The binder covers an exposed strand edge and the largely hydrophobic surface beside it on bactericidal permeability-increasing protein from Clupeocephala, a group of bony fishes. Every structure here is a prediction, and each outcome comes from comparing modelled interfaces, with nothing measured at the bench.

Target sequence: MMKLLVKTVKTPIITFEPNNATVQSLASVTAYAIQPNATLTPLFVLNLDSSVSARVFVSGTRLAGAVTLNKMDLTLGTSYVGDFQVSSLDNIFQMVLKMVVIPRLNAQLAKGYPLPTLGKMKLVNTQLLVLKDHLMIGTDVQFTG

Starting minibinder: EIFYKFEKISDDKYLVRKYDDDDVEEYLGNAEKSEDGKLLTILFEIEENGKKKYKMFYFFKLN

The binder's fifth strand runs antiparallel to target residues 133 to 141, paired through backbone hydrogen bonds. Its even-numbered side chains mostly face the hydrophobic patch around target L115, P116 and I137, while the odd-numbered ones lie over target H134, M136, G138 and D140. All swaps are in the binder, and each step is built on and compared with the best design so far.

The first step is L43F/K61Y. L43, on the fourth strand, only grazes target L118, V141 and F143, and K61 hardly reaches target D133 and H134. What the pair does, basically, is boost predicted binding, and both swaps are carried forward. F43 now packs against all three hydrophobic residues, Y61 rests on H134, and binder M56 picks up target L118. The rings probably fill space that was loosely occupied, though the credit cannot be divided between them.

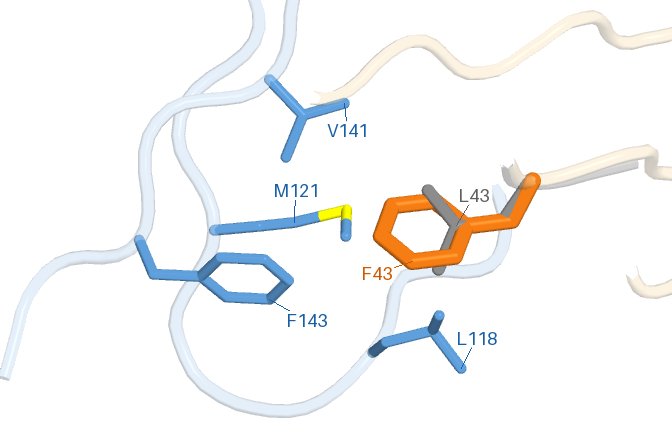
L43F beside target L118, M121, V141 and F143, with the old side chain gray, the new one orange and the target's residues blue. Each close-up shows one of several predicted models, with close polar atoms joined by dashes; only those that persist from model to model count as bonds in the text.

Next comes L39W/F57Y. L39, also on the fourth strand, touches target P116, and F57 lies over target M136 and G138. After these swaps, the predicted affinity is about the same, so neither is kept. Y57 keeps the old contacts, and W39 spreads across target L63, Y113, L115, P116 and I137. But binder F60 loses L115 and I137, so the tryptophan may largely be taking over surface that was already covered.

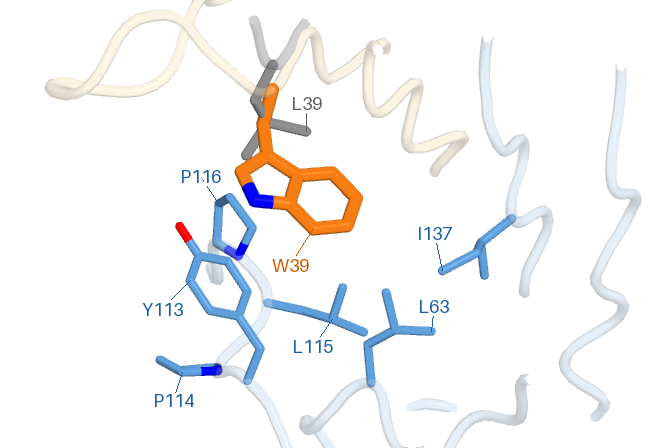
L39W with target L63, Y113, L115, P116 and I137.

K55E/F57S changes the lysine that forms a salt bridge with target D140, along with the ring over M136 and G138. In this variant, modelled recognition of the target is poorer. E55 puts a negative charge beside D140, and serine makes only glancing contact. Repulsion and lost packing could both contribute, and a new salt bridge from binder K53 to D140 apparently does not compensate.

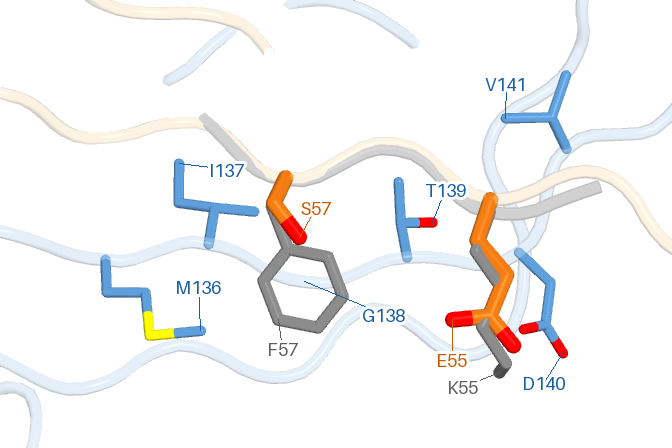
K55E/F57S with target M136, I137, G138 and D140.

F57Y/F59W alters the two phenylalanines that share target M136. The model's output is severely impaired binding. Y57 holds its contacts and W59 adds target H134, so the contacts do not explain the drop. Since F57Y appeared earlier without net harm, I suspect the bulky tryptophan.

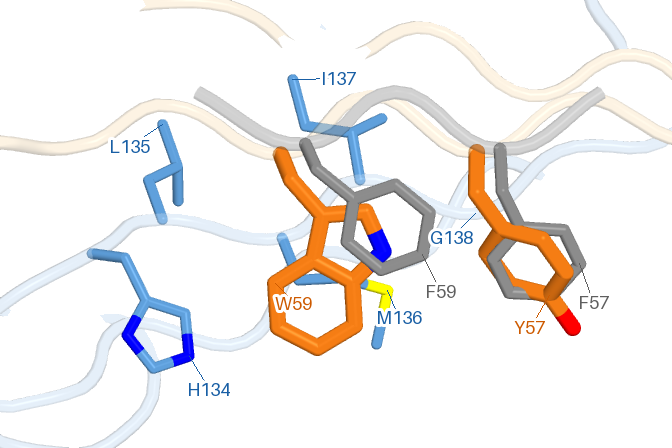
F57Y/F59W with target H134, M136 and G138.

M56H/F57M again replaces the ring at 57, together with a methionine that packs against target L118 and M121 and pairs its backbone with T139. The computed verdict is strongly detrimental, and the binder can no longer be placed reliably. A polar histidine may suit that greasy site badly, but there is no trustworthy structure to separate its effect from losing the ring.

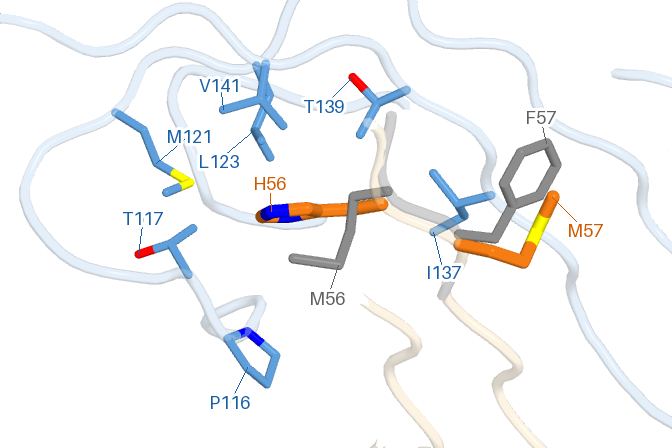
M56H/F57M near target M121, L123, I137 and T139.

In F60I/Y61F, the outgoing F60 reaches target L63, Y113, L115, L135 and I137, and Y61 sits on H134. The predicted effect on binding is essentially null, and the swaps are set aside. F61 still covers H134, while I60 retains only its packing and backbone bond with L135. The broad reach of F60 seems to be worth less than it looks.

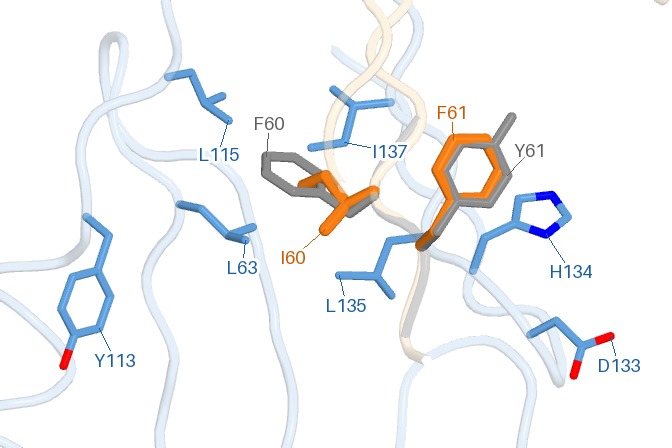
F60I/Y61F with target L63, Y113, L115, H134, L135 and I137.

L39Q/F59L replaces the leucine on target P116 and the ring on M136. The pair reduces predicted binding. Q39 scarcely meets the proline, L59 touches H134 and M136, and binder F43 and M56 both come off target L118. Thinner hydrophobic packing is a plausible cause, though either swap could be responsible.

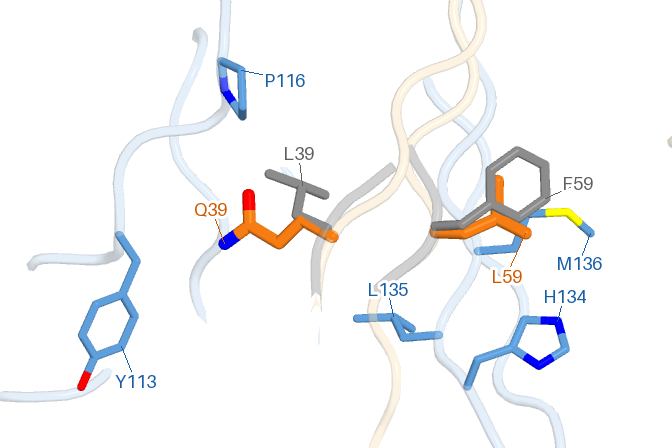
L39Q/F59L with target P116, H134 and M136.

Then there is Y58I/F60Y. Y58 packs against target L115, P116 and I137 and hydrogen bonds to the backbone of P116, with F60 covering the adjoining patch. Afterwards, the expected affinity is much lower. I58 keeps the strand pairing but loses both interactions with P116, and Y60 packs only on L135. A similar retreat at 60 was tolerated with isoleucine, which points toward position 58, although the new hydroxyl at 60 may also cost something.

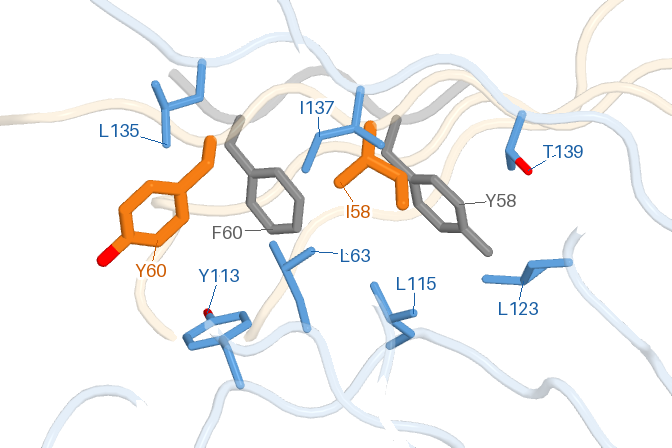
Y58I/F60Y with target L63, Y113, L115, L135 and I137.

K55G/M56Y changes the partner of target D140 and the methionine against L118 and M121. Modelled recognition is far poorer, and no dependable binding arrangement emerges. Glycine removes the charge and tends to destabilize strands, and a rigid tyrosine may not fit where a flexible methionine does.

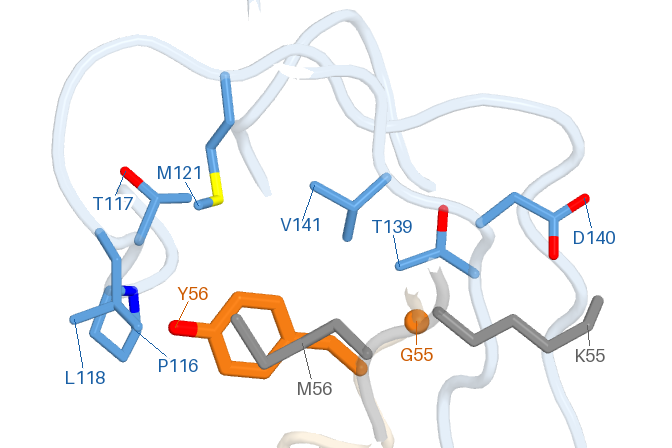
K55G/M56Y near target L118, M121, T139 and D140.

K55E/Y58E replaces that same lysine and the tyrosine against target L115, P116 and I137. The model gives badly impaired binding, again without a credible placement. One carboxylate would face D140 and the other a hydrophobic patch, and both are likely to be costly.

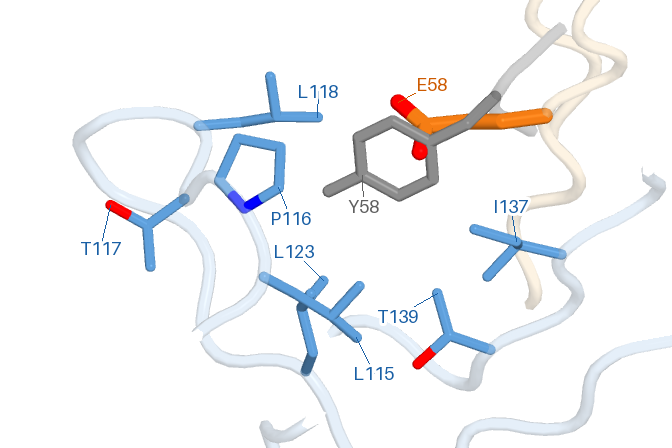
Y58E near target L115, P116, L118 and I137.

With K55A/F59V, the side chains in question are those on target D140 and M136. The computed verdict is detrimental. Alanine cannot make the salt bridge, and although V59 touches H134 and M136, binder F57 loses M136 and binder M56 loses L118. The damage may come from the missing charge, looser packing, or both.

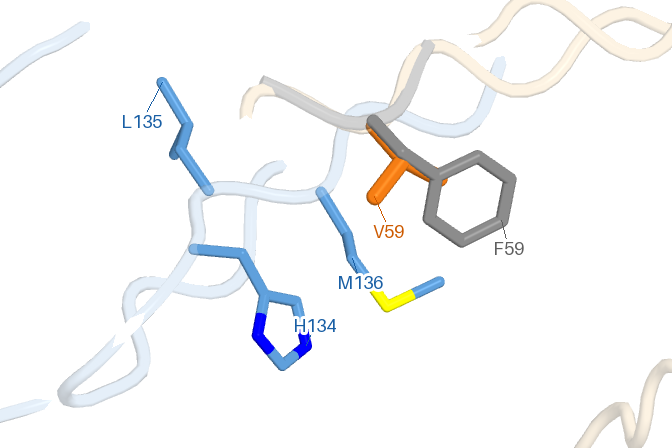
F59V with target H134, L135 and M136.

L39M/F59V pairs the same change over target M136 with a swap of the leucine on P116. The predicted effect is unfavorable. M39 keeps the proline contact and V59 again touches H134 and M136, but binder Y61 leaves H134, and binder F43 and M56 leave L118. With the salt bridge intact this time, the shared valine looks suspect, perhaps because phenylalanine supports its neighbours better.

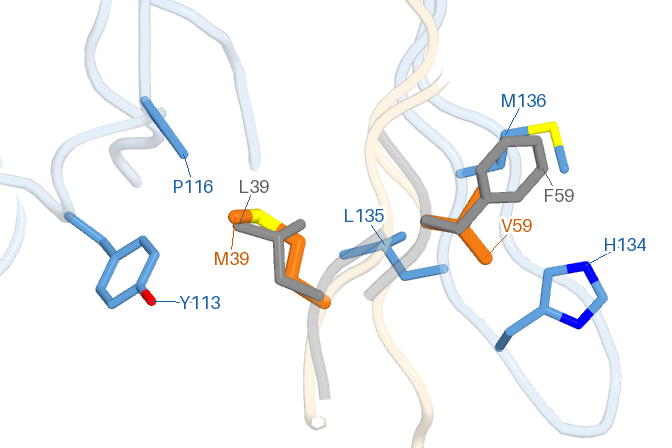
L39M/F59V with target P116, H134 and M136.

Y54A/F57Y involves the ring over target M136 and G138, and a tyrosine that touches target F143 and pairs its backbone with V141. These swaps leave predicted binding about as it was and are not retained. A54 gives up F143 but keeps the backbone bond, and Y57 packs as before. At 54, the main chain seems to matter more than the side chain.

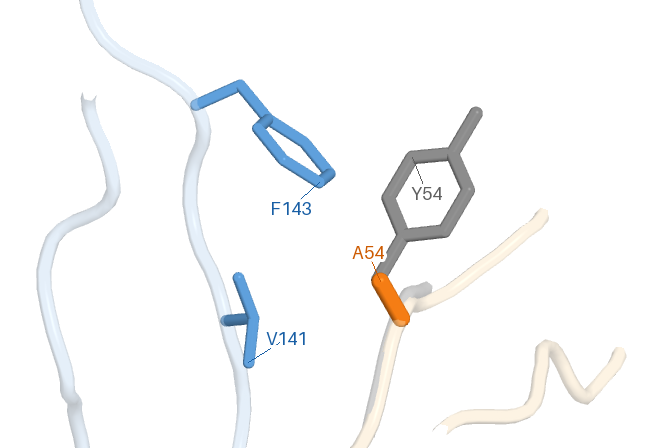
Y54A with target V141 and F143.

F60I/L62A changes the wide-reaching F60 and the loop residue L62, which lies against target D133 and H134. The predicted affinity is higher, and this becomes the best design so far. I60 again packs only on L135, while A62 keeps the backbone bond to D133 and settles onto target I14 and F16. F60I brought no gain alongside Y61F, so the small alanine finding a new hydrophobic seat is the likelier explanation, though it is never tested alone.

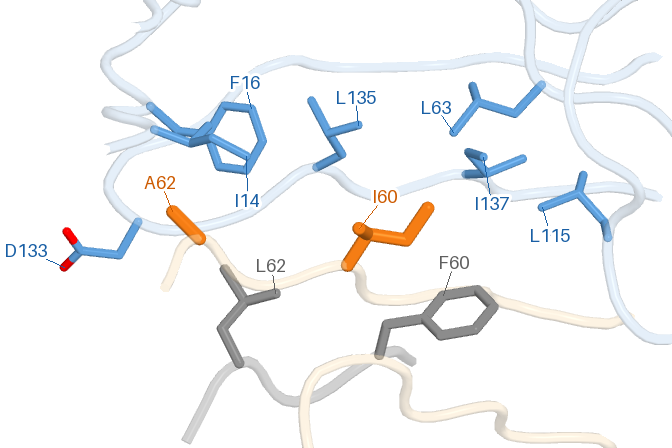
F60I/L62A with target I14, F16, L63, D133 and L135.

On that background comes F6W/I60W. F6, on the first strand, has no consistent contact with the target, and I60 rests on target L135. Modelled recognition is poorer. W6 reaches target M136 and W60 adds L115, P116 and I137, but binder Y58 loses L115, and binder F43 and M56 lose L118. The added bulk may be displacing more useful contacts.

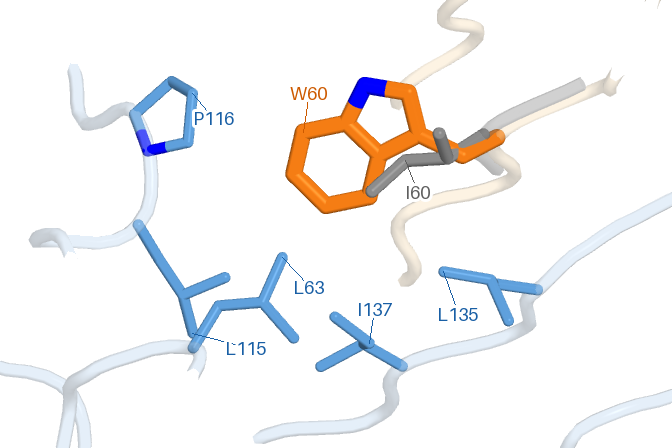
I60W with target L63, L115, P116, L135 and I137.

F43M/Y58L swaps the ring on target L118 and F143 and the tyrosine bonded to P116. The model reports greatly impaired binding. M43 holds only F143, L58 loses L115 and the hydrogen bond to P116, and binder M56 slips off L118. Removing both rings probably leaves this face underfilled.

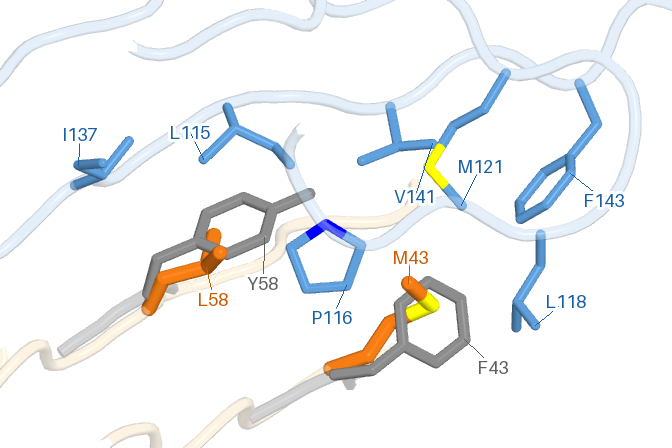
F43M/Y58L with target L115, P116, L118, I137 and F143.

Y58M/Y61F changes the tyrosine at target P116 and the one on H134. The computed verdict is detrimental. F61 stays on H134 and M58 preserves the packing on L115, P116 and I137, but the hydrogen bond to P116 is gone, as are the binder's contacts with L118 and I14. Hydrophobic contact alone seems not to replace Y58.

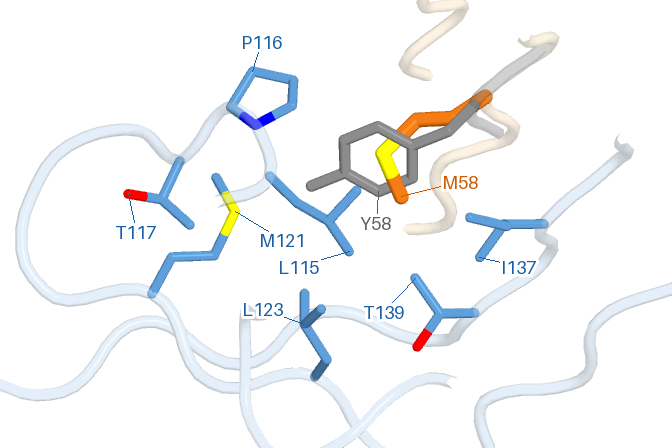
Y58M with target L115, P116 and I137.

Y58Q/Y61F starts from the same two tyrosines, on target P116 and H134. The predicted effect is strongly unfavorable. F61 still touches H134, but Q58 keeps only the backbone pairing with I137, and binder L39 and M56 lose packing too. This variant differs from the previous one only at 58, so the extra loss belongs to glutamine, presumably too polar for the patch.

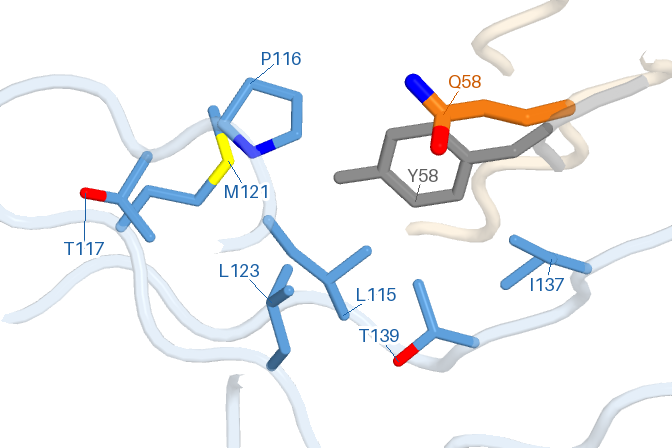
Y58Q with target L115, P116 and I137.

The best design overall carries L43F/F60I/K61Y/L62A. It is predicted to bind far better than the start, and its interface is modelled with confidence.

Final sequence: EIFYKFEKISDDKYLVRKYDDDDVEEYLGNAEKSEDGKLLTIFFEIEENGKKKYKMFYFIYAN

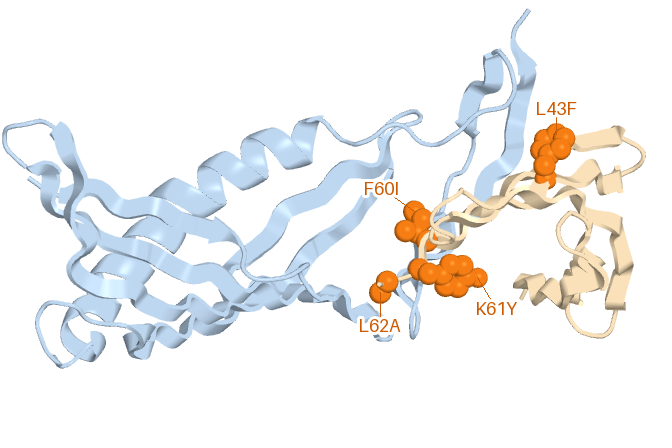
The whole final complex, with the target pale blue, the binder pale orange and the side chains that differ from the start as orange spheres.

For this target, the predictions favor a binder strand that pairs with the backbone of target D133, L135, I137, T139 and V141. The clearest side-chain preference is tyrosine at binder 58, which both covers the hydrophobic patch and hydrogen bonds to target P116. Around it, they favor phenylalanine at 43 and methionine at 56 against target L118, lysine at 55 opposite D140, and a hydrophobic residue at 39 on P116. On the other face, phenylalanine or tyrosine suits 57 and 61, and phenylalanine suits 59. Isoleucine is enough at 60, alanine at 62 reaches target I14 and F16, and the side chain at 54 seems dispensable.

The predictions argue against acid beside target D140, polar side chains in the hydrophobic patch, and added bulk that gains contacts at its neighbours' expense. Because the swaps all came in pairs, most of these single-position preferences remain inferences.